Reading the interface of a minibinder against an Hsp90 ATPase activator-like domain

The starting design was a 63-residue minibinder with three helices, all of which touched the target, the Activator of Hsp90 ATPase homologue 1/2-like C-terminal domain-containing protein from Planctomycetota.

Starting design: DDEDDFDEEEWEEIFKIMKKENISSEEVESLMAFGGNLFFPGPFPDSSRFRRFFERFMEELES

Target, possibly one domain of the full protein: MTCLRVERVYPHPRELLWRALTERELLGRWLMPNDFEPVVGHRFTFRTEPGPGFDGIVHCEVLELVEGQRLRIRWVGGPIDTEVTFSLSDTEGGTRLVVEQTGFRGLRAWIVARILAIGNRSIYGRRLPALLDSMDTDDATVGDSNDPDCMTREQSLWERLLGLLSNRR

Folding the sequences together gives this model.
């Protein structure tokens, strides 16, 4: 029953959005570090900071790939084992992206789905548009996103929150 | 300041469900770590308002 859905129109060509969804380096900039390859059956991971009960690794597999139109992946991490489908289509304002995540089962997965719904607004409303805008102006400055020091300098919000909880004990 | 996306009602709804379903404080930490660490910068507002809100929730949960 539980399904997450995001629909947004971006003022960019569909080919640019397709690159953002399928190029490992670009995915690392707006979503997470990864070893994605655009090949059906390719298994890969997204990686983030570990926390209580979570090793920081999302296990994925490319399930469907229709060039410039649709990418579907398996997304397994924490209490969820879901499928995410990214769909692109042309529209008057640019490109429409629909992102649907299905397969949430049980209370814990439902709770995570609600947290993801909040985070999806930031991801698709801020991070992805910012990446797309930078790709239109100067691709050379975009390349420094793969700097390991840049990735290690930022603390997760959970690490800051854990510090607060630890002080309580 | 206009970067504060903290919507208290939205988070309160999530926390009320965890409390209603008797989710332990340890498990709340696990679910929050999973959800928060996936979104960098995450769904957790970086503000004292969210911090105080969450601390009150954890305190209520353990009472």
């Amino acid at each position: 029953m539980t399904c997450l859905r995001v629909e947004r129109v971006y003022p960019h060509p569909r080919e640019l959005l397709w690159r953002a969804l399928t190029e490992r380096e670009l995915l690392g900039r707006w979503l997470m570090p990864n070893d994605f390859e655009p090949v059906v059956g390719h298994r890969f991971t997204f990686r983030t900071e570990p926390g209580p009960g979570f090793d920081g690794i999302v296990h994925c597999e490319v399930l469907e790939l229709v060039e410039g139109q649709r990418l579907r992946i398996r997304w397994v991490g924490g209490p969820i084992d879901t499928e995410v489908t990214f769909s692109l289509s042309d529209t008057e304002g640019g490109t429409r992206l629909v992102v649907e995540q299905t397969g949430f089962r049980g209370l814990r997965a439902w709770i995570v789905a609600r947290i993801l719904a909040i985070g999806n607004r930031s991801i698709y409303g801020r991070r992805l548009p910012a990446l797309l805008d930078s790709m239109d102006t100067d691709d050379a400055t975009v390349g420094d996103s793969n700097d390991p020091d840049c990735m290690t300098r930022e603390q997760s919000l959970w690490e800051r929150l854990l510090g607060l909880l630890s002080n309580r004990r | 300041d206009d970067e504060d996306d903290f919507d208290e009602e939205e988070w309160e709804e999530i926390f009320k469900i965890m409390k209603k379903e008797n989710i332990s404080s340890e498990e709340v930490e696990s679910l929050m770590a999973f959800g928060g660490n996936l979104f960098f910068p995450g769904p957790f507002p970086d503000s004292s308002r969210f911090r105080r809100f969450f601390e009150r929730f954890m305190e209520e949960l353990e009472s």

Binder helix 1 lay along the target helix bearing W110, I111, R114, I115 and I118. Helix 2 placed binder F34 and L38 in a hydrophobic hollow lined by target F54, W75, I80, V112 and L116. The following loop and helix 3 covered target L157, W158, L161, L164 and L165. Around these nonpolar surfaces, acidic binder residues paired with target arginines.

All structures and outcomes here came from computational prediction, with no experimental check. Each variant was built on the baseline, the best design up to that point, and compared with it. Mutations always refer to the binder.

The first variant, E13R+L31I+F39Y+F44L, ranked worse than the starting design. Binder E13 had formed a salt bridge with target R114, and arginine put a like charge there instead. Y39 kept target G119 but lost L116 and I123, while I31 left target R108 and L44 left target W158. Repulsion and poorer packing may both have contributed.

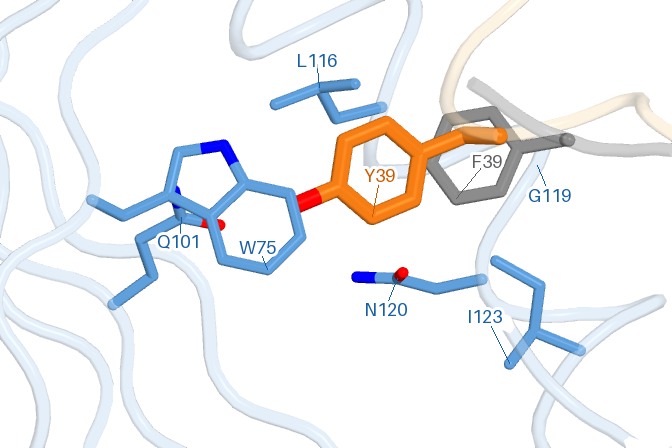
F39Y near target L116, G119 and I123, with the old side chain gray, the new one orange and target residues blue. These views use one predicted model apiece and draw its polar contacts as dashes; a bond that most other predictions lack is treated as absent in the text.

With E13K+I17V+I23R, predicted binding was greatly reduced. K13 gave up the salt bridge to target R114, and R23 brought a positive charge to the fringe of target L107 and R108. Binder E27 and L31 both stopped packing on that arginine. V17 actually reached more of the target helix than isoleucine had, so the added positive charges were the likelier problem.

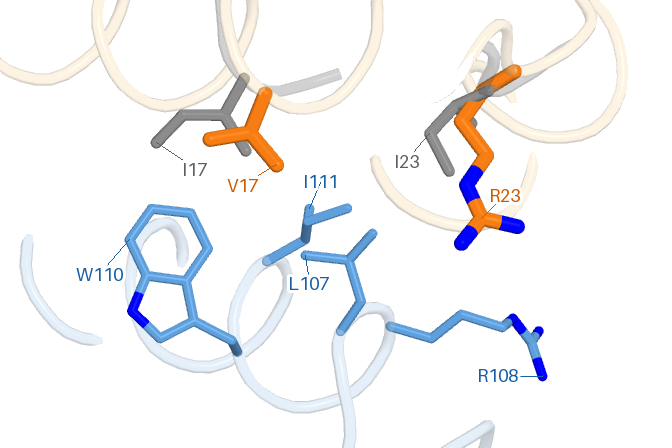
I17V and I23R beside target L107, R108, W110 and I111.

E29A+A33S+F39S+P41Q left predicted binding essentially unchanged. A29 lost target W158, and S39 gave up the phenylalanine's packing on target L116, G119 and I123. In exchange, S33 and S39 made hydrogen bonds to the target backbone at P52 and I115, respectively, and Q41 packed on target M32. Gains and losses may have cancelled, and the baseline stayed.

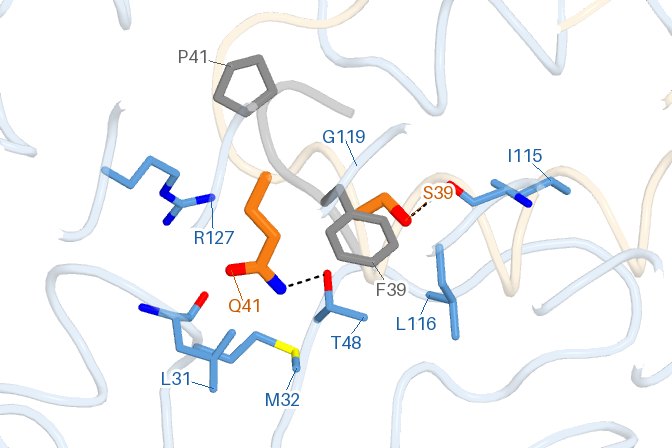
F39S and P41Q with target M32, I115, L116 and G119.

I14L+I17P+L38I scored below the baseline. L14 and P17 kept their predecessors' target partners, while I38 traded target L116 for M32 and V58, and binder W11 lost target I115. Proline lacks the amide hydrogen needed for helical hydrogen bonding, so it may have disturbed helix 1 even though its own contact survived.

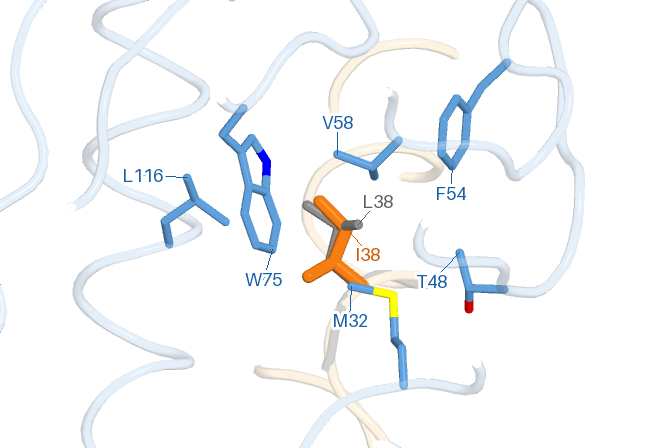
L38I among target M32, V58, W75 and L116.

The modelled interaction got much weaker with E29I+L31Y+N37D, and the binder shifted on the target. Binder N37 had hydrogen-bonded to target T48 and the backbone of E49; aspartate, possibly repelled by that glutamate, held neither. The bulkier Y31 moved from target R108 and I111 to P79 and V112, and I29 retained only target W158. Helix 2 had thus lost anchors at several points.

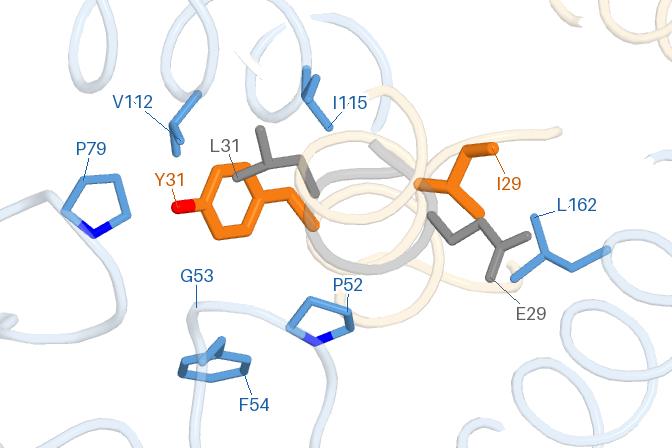
L31Y and E29I near target P52, P79 and V112, with the old binder laid onto the new pose.

E27H+M32I+F34H+D46A was inferior by the score. H27 hydrogen-bonded to target R108 in place of a salt bridge, and A46 abandoned the salt bridge with target R160. I32 lost target W158. H34 found the backbone of target G78 but no longer reached I80 or V112. Losing ion pairs while putting a polar ring in a greasy hollow could explain the decline.

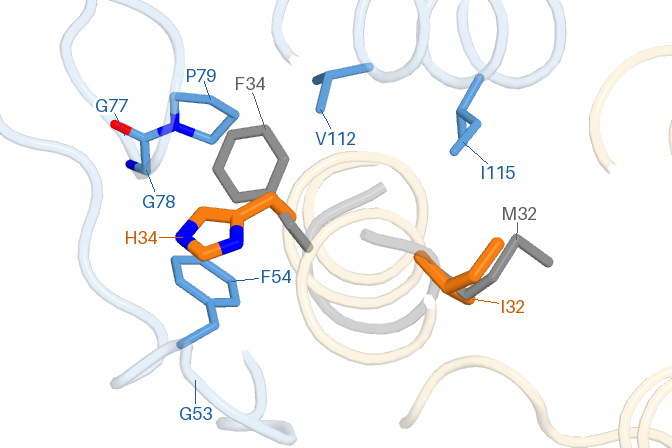
F34H and M32I with target F54, G78, V112 and I115.

A33R+L38A+P41D also ranked worse. The small binder A33 had fitted against target G51 and W158, whereas arginine left W158 for target F54 and L162. A38 was too short to reach target W75 or L116, probably leaving part of the hollow empty. A new hydrogen bond from D41 to target S122 was evidently not enough to compensate.

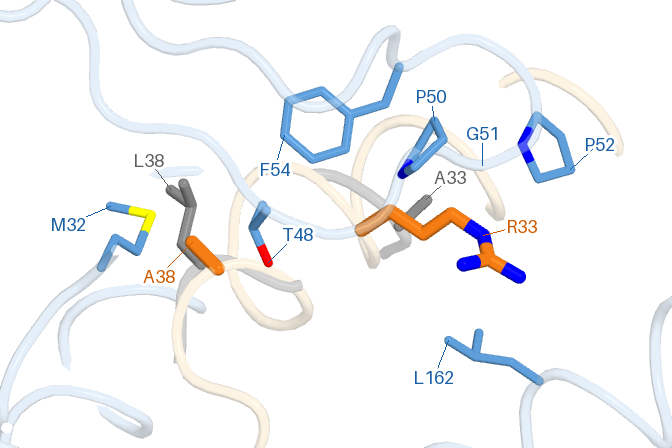
A33R and L38A near target M32, G51, F54 and L162.

For E21K+L31F+A33T+F34L, predicted binding was reduced. K21 still rested on target L107, and F31 added target P79 and V112 to the leucine's contacts. However, T33 left target G51 and W158, L34 kept only target F54 and V112, and binder S30 lost its hydrogen bond to the backbone of target P52. Extra bulk at 31 and 33 may have unsettled this stretch of helix 2.

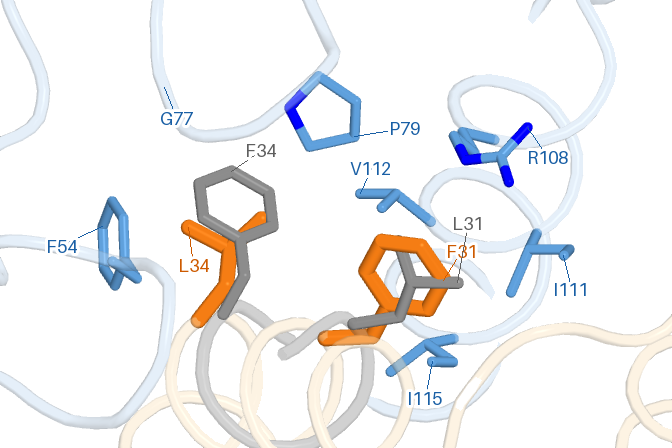
F34L and L31F among target F54, P79, I111 and V112.

E10Q+E27D+A33N made the modelled interaction weaker. Q10 lost the salt bridge to target R121, though binder D7 took it up. The shorter D27 still paired with target R108 but no longer packed on it. N33 gained hydrogen bonds to target W158 and the backbone of G51 and P52, while binder S30 lost its bond to P52. The contacts offered no clear reason for the decline.

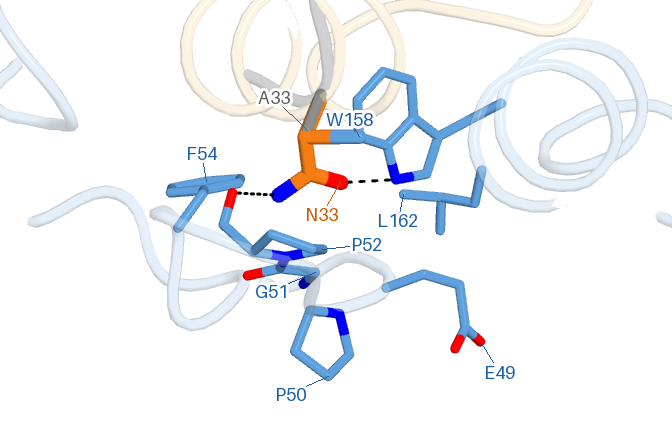
A33N beside target G51, P52 and W158.

N37G+L38Q+P41Q+D46R scored about level with the baseline and was not carried forward. G37 kept the backbone hydrogen bond to target T48, which needs no side chain, but lost target E49. Q38 preserved packing on target W75 and L116, added V58 and hydrogen-bonded to W75. Q41 made only glancing contact, and R46 gave up the salt bridge with target R160. That bridge appeared dispensable, at least in this combination.

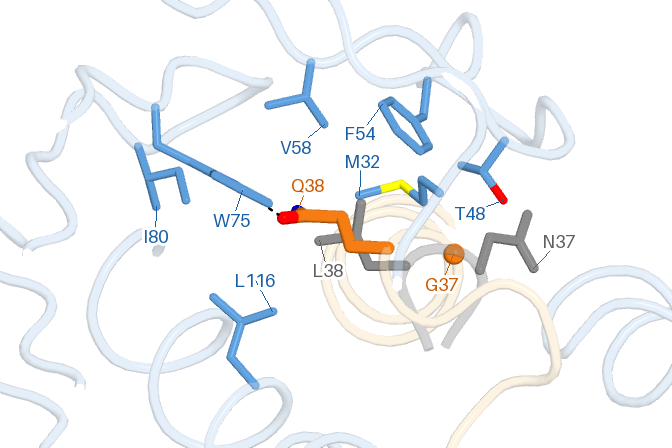
L38Q and N37G with target T48, V58, W75 and L116.

W11L+N37G+P41Q ranked worse, and the pose moved. The smaller L11 held target I118 but lost I115. This time G37 only grazed target T48, while Q41 hydrogen-bonded to target T48 and R127. Because N37G and P41Q had just appeared in a neutral variant, suspicion fell on the missing tryptophan, although the accompanying mutations differed.

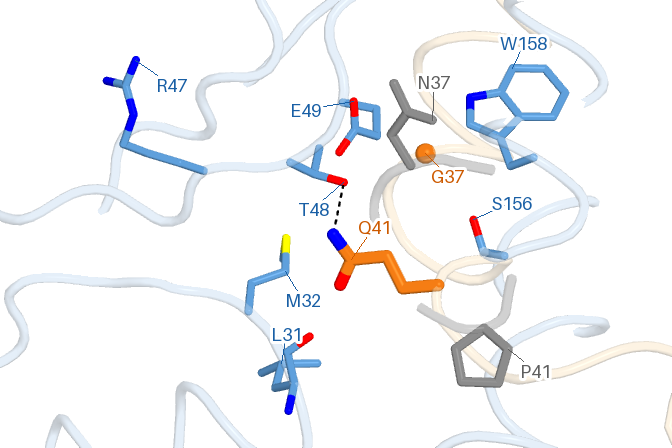
N37G and P41Q near target T48, E49 and W158.

W11L+L38M+E55R scored below the baseline, again with a shifted pose. L11 once more lost target I115, and M38 exchanged target L116 for M32 and V58. Binder E55 had been only loosely near target L164 and R168, and R55 found no lasting partner. The repeated shift suggested that the large W11 ring helped seat helix 1.

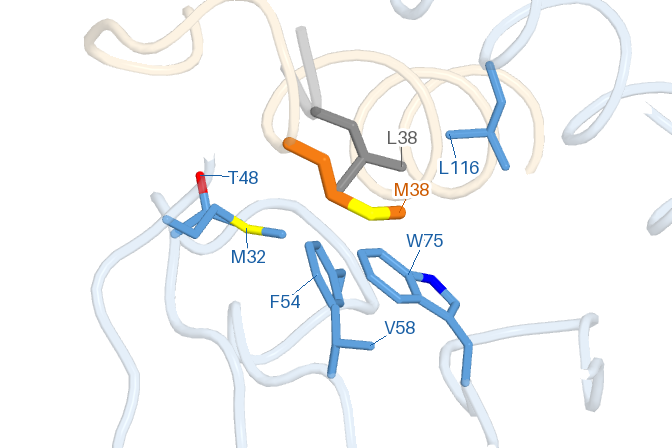
L38M among target M32, V58, W75 and L116.

Predicted binding was reduced by W11F+E29R+F34R+L38I. Phenylalanine at 11 also failed to hold target I115. R29 left target W158 and hydrogen-bonded to the backbone of target L165. R34 bonded to the backbone of target G53 but lost I80 and V112, while I38 lost target W75 and L116. A charged group was probably a poor match for this nonpolar hollow.

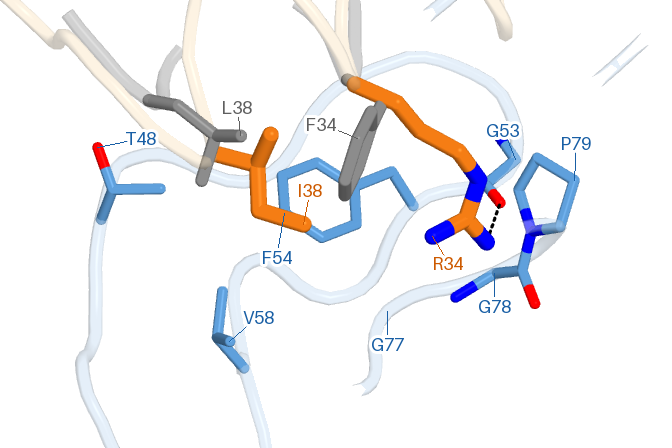
F34R and L38I near target G53, F54, V58 and G78.

E10R+E27A+P43R was inferior by the score. R10 still packed on target I118 but could not pair with R121, and A27 lost both its salt bridge and its packing with target R108. R43 left target I118 and merely brushed S156. Every mutation made the binder more positive, which likely suited this arginine-rich surface badly.

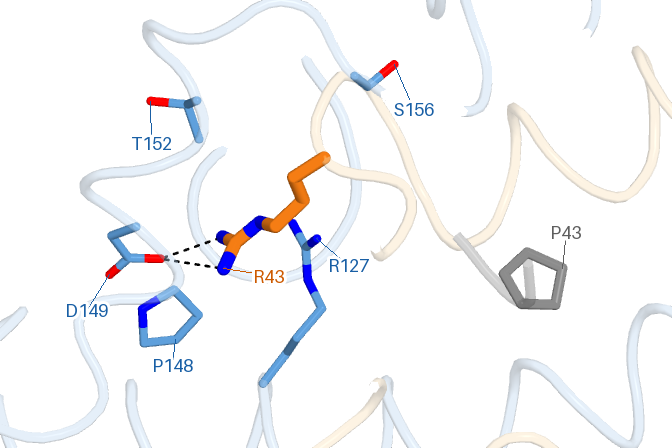
P43R near target R127 and S156, with the old binder laid onto the new pose.

I17V+F39S+P41Q+P43D ranked better and became the baseline. Where proline had packed on target I118, D43 hydrogen-bonded to target S122, formed a salt bridge with R126 and packed on R127. V17 kept target W110, S39 made only light contact, and Q41 bonded to the backbone of target L31. Binder F40 now reached target I118, and binder F50 reached target W158 and L161. Since F39S and P41Q had earlier been part of a neutral variant, the aspartate was a plausible contributor, but it was never tested alone.

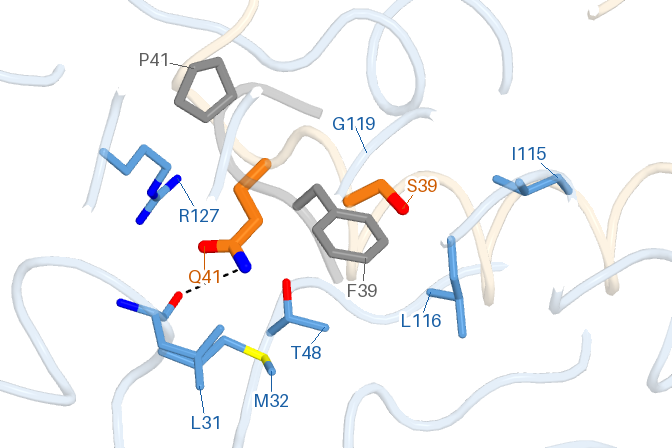
F39S and P41Q with target L31, I115, L116 and G119.

On this new baseline, I14S+V17F+F50Y made the modelled interaction much weaker. S14 hydrogen-bonded to target R114 but lost I115, and F17 moved from target W110 to L107. Y50 left target L157, W158 and L161 for I118, and binder D43 lost its salt bridge with target R126. Adding hydroxyl groups at two hydrophobic contacts may have loosened helices 1 and 3 together.

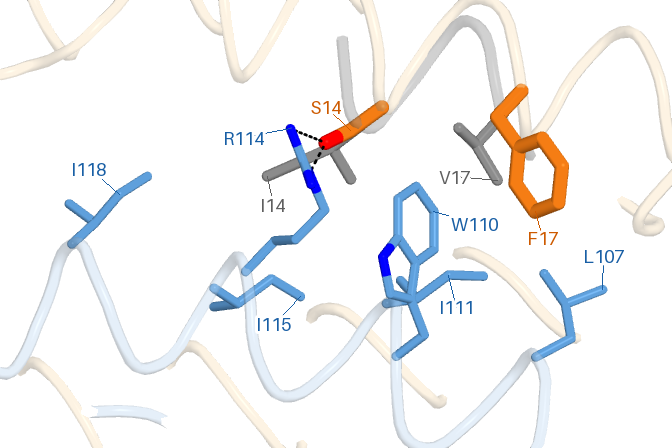
I14S and V17F along target L107, W110, R114 and I115.

F34T+L38M+F40M was superior by the score and was carried forward. The small T34 kept only target F54 and V112, but M38 took over G77 and I80 from the departed ring, retained V58 and L116 and added target F54. M40 left target W158, kept I118 and G119, added I115 and made a backbone hydrogen bond to target R127. L38M had earlier appeared in an inferior variant that retained F34, so the flexible methionine may have needed the room that threonine opened. No variant separated these effects.

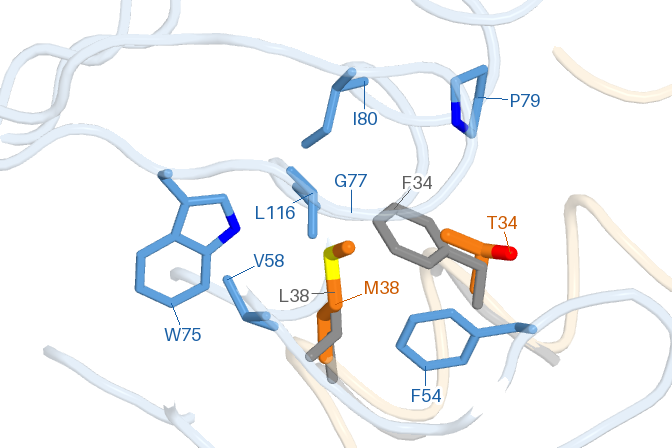
L38M and F34T among target F54, V58, G77, I80 and L116.

E10R+Q41K+F44Y scored below that baseline. R10 replaced the salt bridge to target R121 with a like charge near both R114 and R121. Y44 left target L157 and L161 for R160. K41 gained a salt bridge with target E49 and held R127 through its backbone, but binder M40 lost its own bond to that arginine. Repulsion and lost hydrophobic packing probably outweighed the new ion pair.

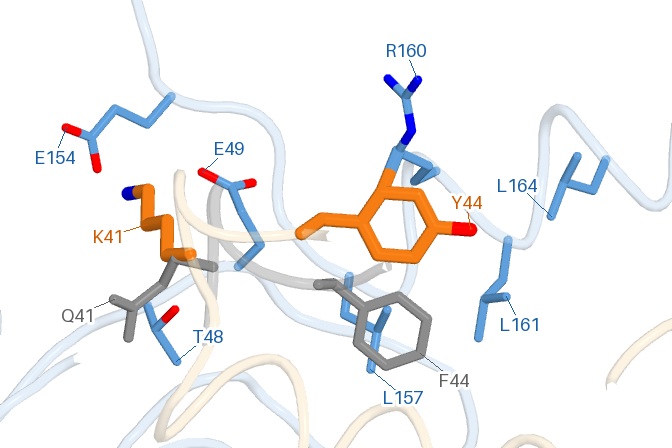
Q41K and F44Y near target E49, L157, R160 and L161.

The best design overall therefore carried I17V+F34T+L38M+F39S+F40M+P41Q+P43D. It ranked far better than the start, and its interface was predicted with confidence.

Final design: DDEDDFDEEEWEEIFKVMKKENISSEEVESLMATGGNMSMQGDFPDSSRFRRFFERFMEELES

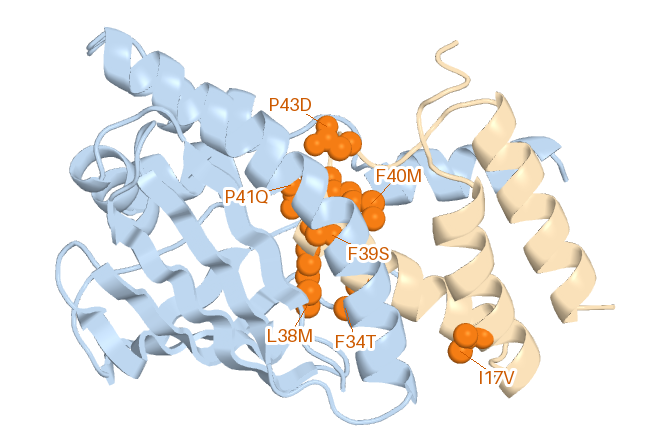
The final complex, with the target pale blue, the binder pale orange and side chains that differ from the start as orange spheres.

Because mutations always came in groups, the lessons for single positions remained inferences. The predictions favored a hydrophobic face on helix 1, with binder W11 and I14 against target I115 and a modest aliphatic residue at 17 against target W110. On helix 2 they favored leucine at 31, alanine or similarly small serine at 33, and a backbone hydrogen bond from 37 to target T48. The hollow around target F54, I80 and L116 was best filled by binder T34 and M38 together. Position 39 could be small, with M40 covering target I115 and I118, while binder F44 and F54 supplied nonpolar rings for target L157, L161 and L165.

Around this core, the predictions favored acids facing the target's arginines: binder E10 with R121, E13 with R114, E27 with R108, and D43 with R126 and R127. They disfavored variants with positive charge at binder positions 10, 13, 23 or 43, proline within helix 1, a smaller residue at 11, bulky residues at 31 or 33, or aspartate at 37. New hydrogen bonds often failed to make up for lost hydrophobic packing.